Reshaping a nanobody against a phosphotransferase IIB protein

The starting design is a 117-residue nanobody set against the lactose/cellobiose-specific IIB component of a phosphotransferase system from an Erysipelotrichaceae bacterium.

Target sequence: MNILLICAAGMTTSILVNNMRKFADPSDKISAYPLVFLSEHIQDCDVILVGPQTSHMFKVIEDEAKALGKGVAMMDPTALAKVDGAVMYQQAKDLYESLPKL

Starting nanobody: QVQLVESGGGLVQPGGSLRLSCAASRSIAGADYTGWYRQAPGKERESVASHERGGPPYYADSVKGRFTISRDNAKNTVYLQMNSLKPEDTAVYYCTTLFLRGLYASWGQGTQVTVSS

This is the structural model for those sequences.
């Protein structure tokens, strides 16, 4: 599955992505981008995790992503604060597995 | 379509100030995101400052306290006030907007800022 994280760029985001990759299948793709790049990457992902700093825009992001058949959830804020790649990856996987099959 | 045109770049000495402007060809009052990015030669493009509708402004740690993003709705223009400039601030600066409805992002052509003695 292809996972897109939408959050402010920074060192914490890079560490989180690397930590998530430790639990990922080799075929998984995990990318993180600021909100402005959402339109550029949304077609290539299966699921989107939105950072808490962007929570005020979540409903609009969810509406647009659902229209394209993408899974969307807010990042677990404790997992983000602890840079917990295992929990964050599992959240994405649970979201992906909850999507309607083709 | 929204066209964005940056201006106000140039050569300035360390410790100097510049004000960048981003003029939009249409109203950006409905934009969900406005922001400034920069790219120095041989480096990746980085976020400098941004504002998401309904939230506080964001600043990169390297520019906090020195740079300020603002908007003039009457002029349909976004600004970046850059104070206490350092040689490390030398880059091409890009303005950007995003409308989430329709997932439409726009980018300007960039303006060069050079901080050198």
């Amino acid at each position: 599955m292809n996972i897109l994280l939408i959050c402010a760029a920074g060192m914490t985001t890079s560490i989180l992505v690397n930590n998530m990759r430790k639990f990922a299948d080799p075929s998984d793709k995990i990318s993180a981008y600021p909100l402005v790049f959402l339109s550029e990457h949304i077609q290539d992902c299966d699921v989107i995790l939105v950072g808490p700093q962007t929570s005020h825009m979540f409903k609009v992001i969810e509406d647009e992503a659902k229209a394209l058949g993408k899974g969307v959830a807010m990042m677990d804020p404790t997992a983000l604060a602890k840079v917990d790649g295992a929990v964050m990856y599992q959240q994405a996987k649970d979201l992906y597995e909850s999507l309607p099959k083709l | 379509q929204v066209q964005l045109v940056e201006s106000g770049g140039g050569l300035v000495q360390p410790g100097g100030s510049l004000r960048l402007s981003c003029a939009a060809s249409r109203s950006i009052a409905g934009a969900d995101y406005t922001g400034w990015y920069r790219q120095a030669p041989g480096k990746e493009r980085e976020s400098v400052a941004s504002h998401e509708r309904g939230g506080p402004p964001y600043y990169a740690d390297s520019v906090k306290g020195r740079f300020t993003i603002s908007r003039d709705n009457a002029k349909n223009t976004v600004y970046l006030q850059m104070n206490s400039l350092k040689p490390e601030d030398t880059a091409v600066y890009y303005c950007t907007t995003l409308f989430l409805r329709g997932l439409y992002a726009s980018w300007g052509q960039g303006t060069q800022v050079t901080v050198s003695s």

Every structure and binding change described here is a computer prediction, not a laboratory observation. Residues are numbered sequentially along each chain, without an antibody numbering scheme.

The nanobody gathers Tyr33 (CDR1), Leu98 and Thr96 (CDR3), and framework residues Tyr37 and Trp107 around a greasy target loop made of Leu35, Val36 and Phe37. CDR3 also reaches the neighboring helices, with Leu100 on the target's Met57, Val60 and Ile61, and Leu103 on its Leu38, Ser39, Ile42 and Glu64. In CDR2, Glu52 hydrogen-bonds to the target's Thr54 and His56. Each design below alters the nanobody and is compared with the parent sequence, the best one so far.

1. Problem: What happens when CDR3 takes L98I, L100M and Y104I together? Solution: Predicted affinity falls sharply. In the parent, Leu98 rests on the target's Leu35 and Val36, Leu100 covers its Met57, Val60 and Ile61, and Tyr104 only grazes its Ser39. The new design has no reliable pose. All the replacements are hydrophobic, so shape may matter here, though no single change can be blamed.

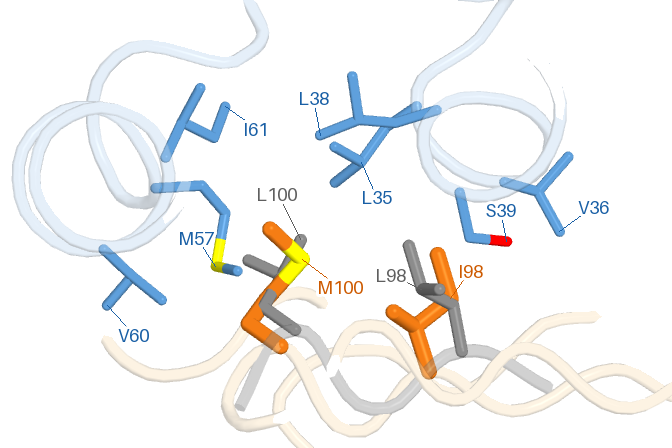
L100M and L98I near target Leu35, Val36, Met57, Val60 and Ile61, with old side chains gray, new ones orange and target residues blue. These views use one predicted model apiece and draw its polar contacts as dashes; a bond that most other predictions lack is treated as absent in the text.

2. Problem: How does L98F, an aromatic ring in CDR3, fare alone? Solution: It scores below the parent. Phe98 keeps leucine's contacts with the target's Leu35 and Val36 and extends to Leu38 and Ser39. Touching more of the target brings no predicted benefit, perhaps because the rigid ring fits less comfortably than leucine.

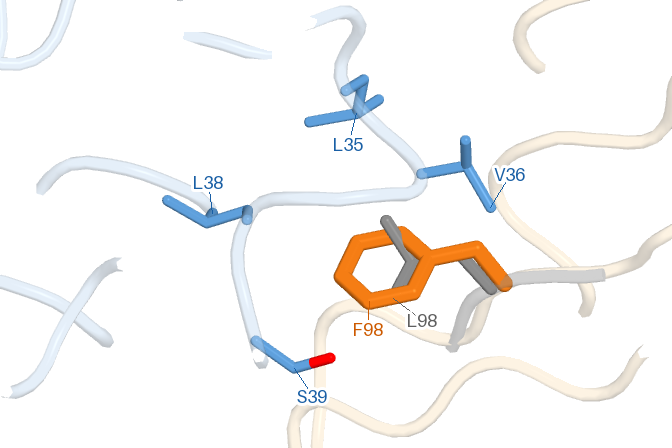
L98F with target Leu35, Val36, Leu38 and Ser39.

3. Problem: What does Y58W do in CDR2? Solution: Computed binding stays about level, and the parent is kept. Tyr58 brushes the target's Ala8 and Ala9, while the larger tryptophan settles against them. This extra contact seems to be worth little.

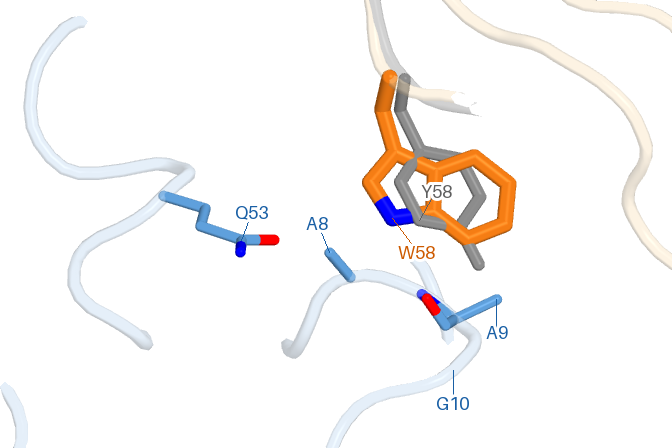
Y58W beside target Ala8, Ala9, Gly10 and Gln53.

4. Problem: And if Y58W comes with E52T and A105H? Solution: The trio is predicted to stabilize the complex and becomes the parent. Ala105 hardly reached the target, but His105 lies against its Val36, Phe37 and Glu40, hydrogen-bonding to the Val36 backbone and to Glu40. Thr52 retains glutamate's bond to target His56 while giving up Thr54 and the surrounding packing. Trp58 makes no lasting contact, and the nanobody's Thr96 and Trp107 leave Val36 as Leu103 leaves Glu64. Histidine, which can both pack and hydrogen-bond, is a plausible source of the gain, but it is not tested alone.

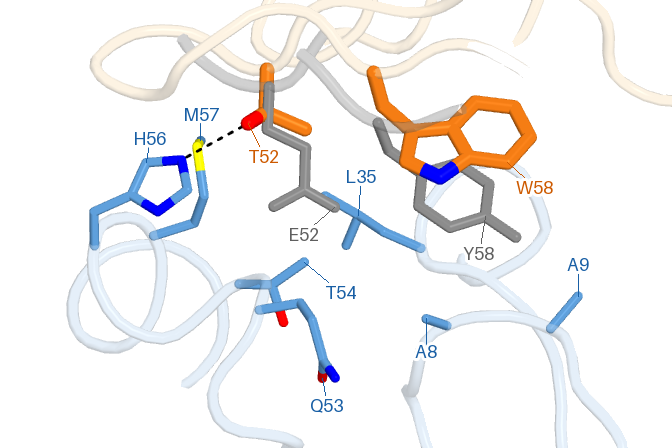
E52T and Y58W near target Ala8, Ala9, Leu35, Thr54 and His56.

5. Problem: Where do T52E, P56G and H105A take this parent? Solution: Computed binding goes down. Glu52 again bonds to both Thr54 and His56 of the target, and position 56 stays clear of the interface. Ala105 gives up histidine's packing and hydrogen bonds, and the nanobody's Gly102 loses a backbone bond to target Glu64. The earlier contacts of Thr96, Leu103 and Trp107 return, apparently without making up the difference.

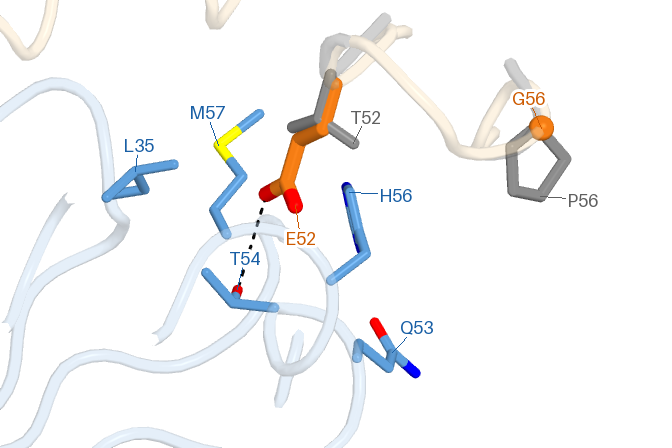
T52E and P56G with target Leu35, Thr54, His56 and Met57.

6. Problem: What is the effect of L100H in CDR3? Solution: This single change brings a large predicted loss. Leu100 sits on the target's Met57, Val60 and Ile61, whereas the histidine design finds no dependable pose. A polar ring is probably a poor match for a patch that offers mostly hydrocarbon and sulfur.

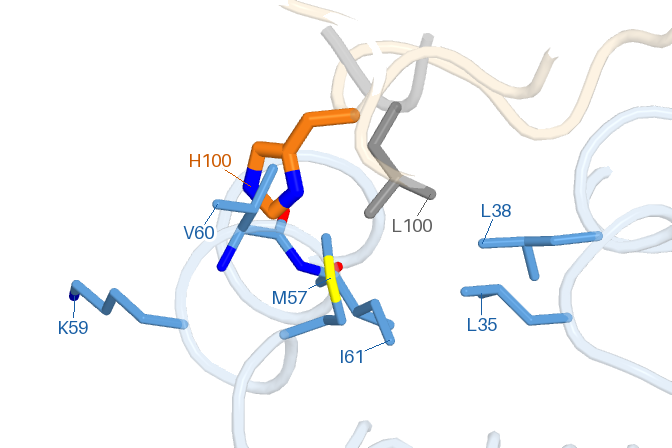
L100H, laid onto the parent's pose, near target Met57, Val60 and Ile61.

7. Problem: How do the hydrophobic replacements Y33I, T52L and G54F work out? Solution: The design scores far below the parent. Ile33 adds target Leu35 to tyrosine's Val36 contact, and Phe54 leans on His56, which glycine only skimmed. Leu52, however, trades threonine's hydrogen bond with His56 for contact with Met57. The nanobody's Asp32 also comes off Met57, and Leu98 off Leu35, so the new side chains may be disturbing the existing fit.

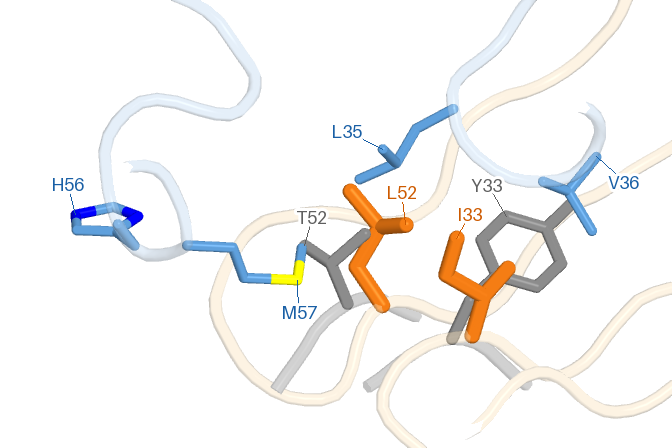
Y33I and T52L with target Leu35, Val36, His56 and Met57.

8. Problem: What comes of Y33F, R53Y and L98I, one change in each CDR? Solution: They are predicted to destabilize the complex severely. In the parent, Tyr33 meets target Val36, Arg53 has a backbone-mediated hydrogen bond with His56, and Leu98 covers Leu35 and Val36. No trustworthy pose emerges afterward. L98I also appears in design 1, which casts suspicion on it without proving it responsible.

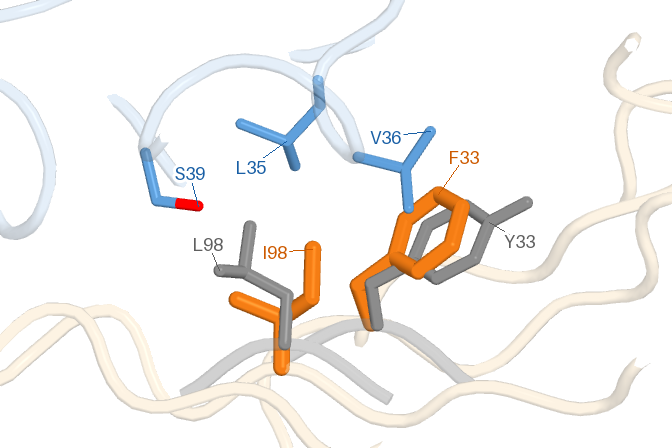
L98I and Y33F near target Leu35, Val36 and Ser39.

9. Problem: How does L98F behave alongside G54T and L103S? Solution: Computed binding drops steeply. The model cannot place this design with confidence, so its contacts are unknown. L98F is already unfavorable alone, and threonine adds bulk beside target His56. Serine is also likely too small and polar to cover the target's Leu38, Ser39 and Ile42 as Leu103 does.

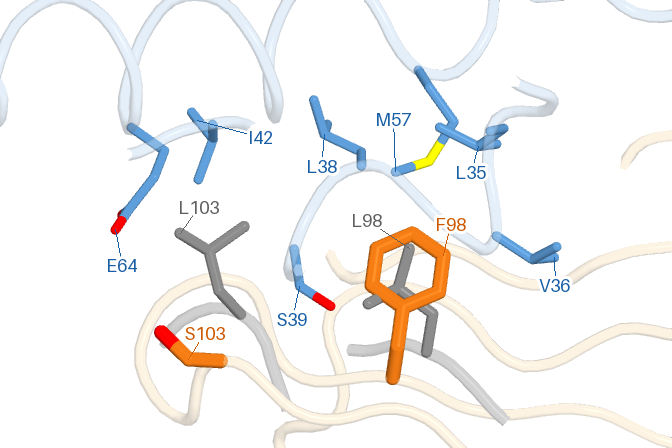
L98F and L103S with target Leu35, Val36, Leu38, Ser39 and Ile42.

10. Problem: What does Y104S do to CDR3? Solution: Predicted affinity is essentially unchanged, and the parent stays. Neither tyrosine nor serine holds a contact with the target, which may be why so large a difference in size is tolerated.

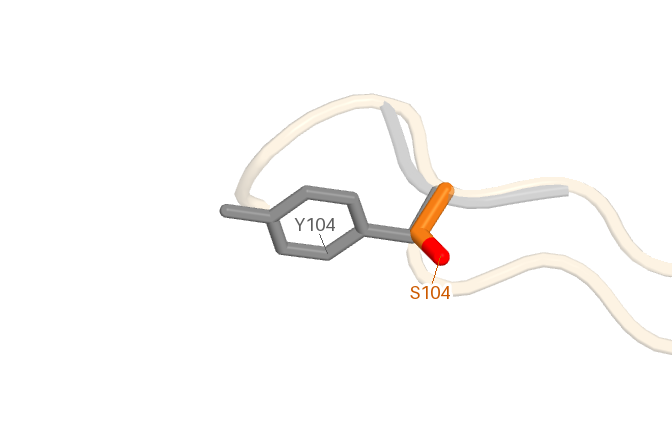
Y104S, with no target residue near enough to draw.

11. Problem: What if Y104S is joined by T34V and W58F? Solution: The result is a predicted gain, and all three changes carry forward. None of these positions touches the target steadily, before or after, and Gly102 even loses its backbone bond to target Glu64. The contacts do not explain the outcome. Since Y104S is neutral alone, the other changes or the combination may act indirectly, through the nanobody's own shape.

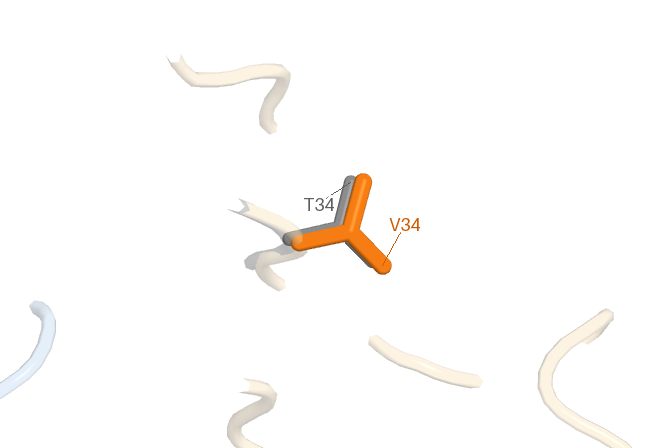
T34V, with no target residue within drawing range.

12. Problem: How does the new parent respond to P57T, F58Y and H105V? Solution: Predicted affinity falls. Position 57 remains away from the target, while Tyr58 newly packs on its Ala9 and Gly10 and hydrogen-bonds to the Gly10 backbone. Valine at 105 only grazes target Val36 and Ser39 and cannot make histidine's side-chain bonds. As in design 5, Thr96, Leu103 and Trp107 regain contacts, yet losing His105 seems to matter more.

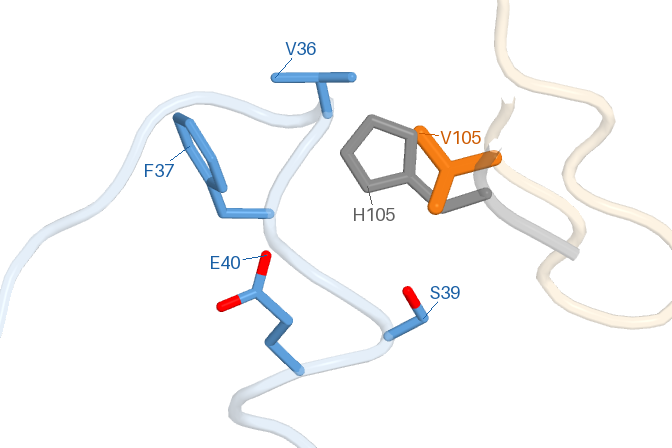
H105V beside target Val36, Phe37, Ser39 and Glu40.

13. Problem: What follows from Y33N, G55P and L98E? Solution: This design scores well below the parent, by a wide margin. It yields no credible pose. Asparagine and charged glutamate replace side chains that cover the target's Leu35 and Val36, a surface where burying polar groups should be costly. Proline also constrains the CDR2 backbone near target His56, and these effects cannot be separated.

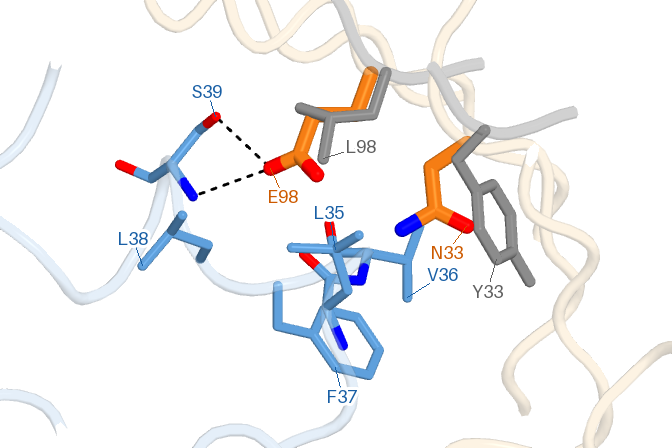
L98E and Y33N near target Leu35, Val36 and Phe37.

14. Problem: What about D32G, G54R and G102K, which make the nanobody more positive? Solution: The predicted loss is large. Asp32 had rested on target Met57, with Gly54 just reaching His56 and Gly102 just reaching Glu64. Lysine could in principle pair with that glutamate, but the pose is too uncertain to tell. Long side chains in place of glycines may crowd the interface or reshape the loops.

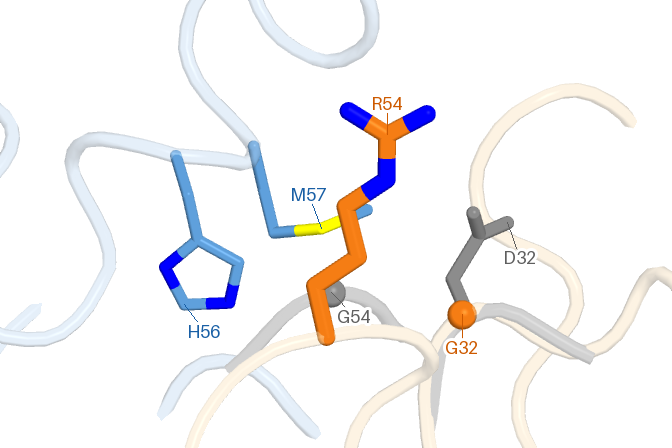
D32G and G54R, laid onto the parent's pose, beside target His56 and Met57.

15. Problem: How do T52E, F99W and H105P fare together? Solution: Computed binding goes far down. Glu52 packs on the target's Leu35, Thr54 and His56, but its hydrogen bond goes to Thr54 instead of His56. Position 99 makes no steady contact either way. Pro105 touches only target Ser39, abandoning histidine's hold on Val36, Phe37 and Glu40, and may distort CDR3. Contacts picked up by the nanobody's Phe58, Thr96 and Leu100 do not appear to compensate.

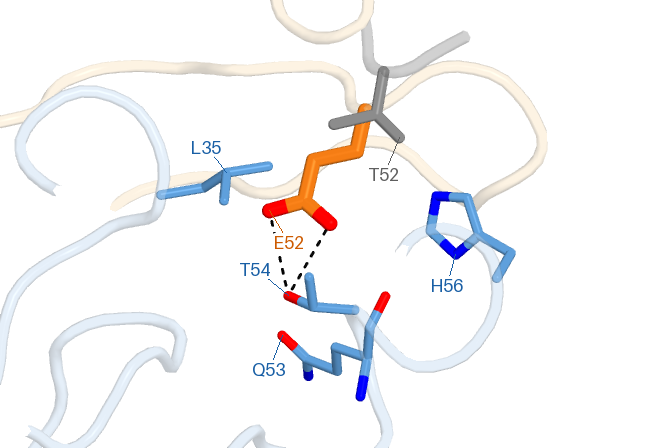
T52E with target Leu35, Gln53, Thr54 and His56.

16. Problem: What does G54L do by itself in CDR2? Solution: It is predicted to destabilize the complex. Glycine lay lightly against target His56, while leucine reaches Met57, and target Leu38 switches partners from the nanobody's Leu103 to Leu100. Every design that replaces Gly54 scores lower, suggesting that this spot needs glycine's small size or backbone freedom.

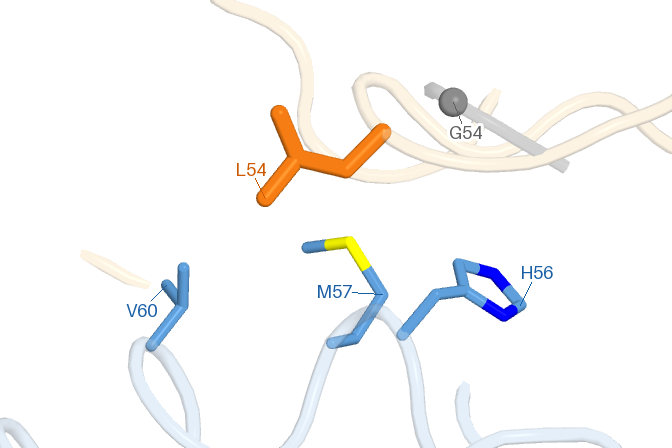
G54L near target His56, Met57 and Val60.

17. Problem: And the same substitution one position along, G55L? Solution: Predicted affinity rises, and the change is kept. Leu55 packs against target His56, which Gly55 scarcely reached. Arg53 regains its backbone-mediated bond with His56 and Leu103 returns to Glu64, although Thr52 loses its His56 bond and the nanobody's Tyr37 leaves Val36. Leucine seems to have room here to cover the histidine ring, which proline in design 13, with its constrained backbone, may have been unable to do.

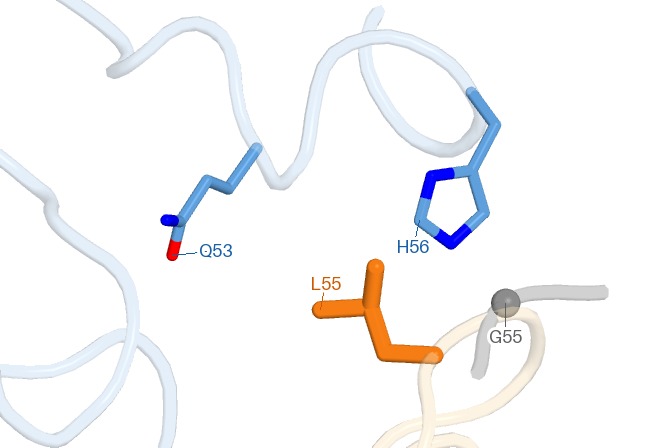
G55L beside target Gln53 and His56.

Design 17 is the best overall. It carries T34V, E52T, G55L, Y58F, Y104S and A105H, has a confidently modelled interface, and scores far above the starting nanobody.

Final nanobody: QVQLVESGGGLVQPGGSLRLSCAASRSIAGADYVGWYRQAPGKERESVASHTRGLPPFYADSVKGRFTISRDNAKNTVYLQMNSLKPEDTAVYYCTTLFLRGLSHSWGQGTQVTVSS

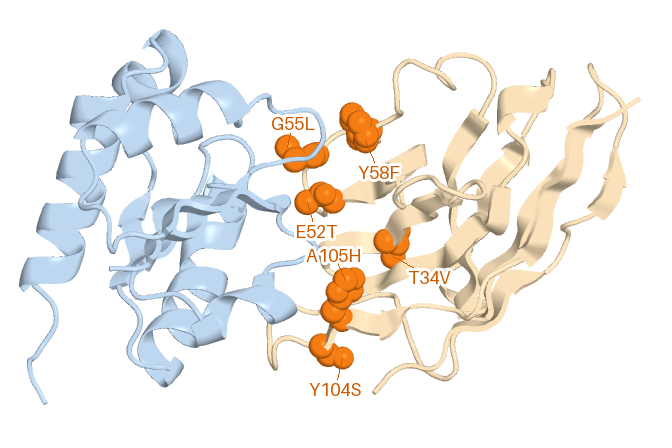
The final complex, with the target pale blue, the nanobody pale orange and side chains that differ from the start as orange spheres.

For this target, the predictions favor a hydrophobic core with polar contacts around it. Leu98 covers the target's Leu35 and Val36, Leu100 its Met57, Val60 and Ile61, and Leu103 its Leu38 and Ile42. The nanobody's aromatic Tyr33, Tyr37 and Trp107 flank target Val36 and Phe37. Histidine appears to suit position 105, where it both packs and hydrogen-bonds to Glu40 and the Val36 backbone, although it is only ever changed in combination. In the final model, Arg101, which is never varied, forms salt bridges with the target's Asp63 and Glu64.

Around target His56, the favored CDR2 has glycine at 54 and leucine at 55, with Thr52 resting on nearby Met57. Positions 58 and 104 look more forgiving. The predictions argue against polar replacements for the core leucines, a bulkier ring at 98, a side chain at 54 and removing His105. They also warn against judging a change by added contact alone, since L98F and G54L both reach new target residues and still score lower.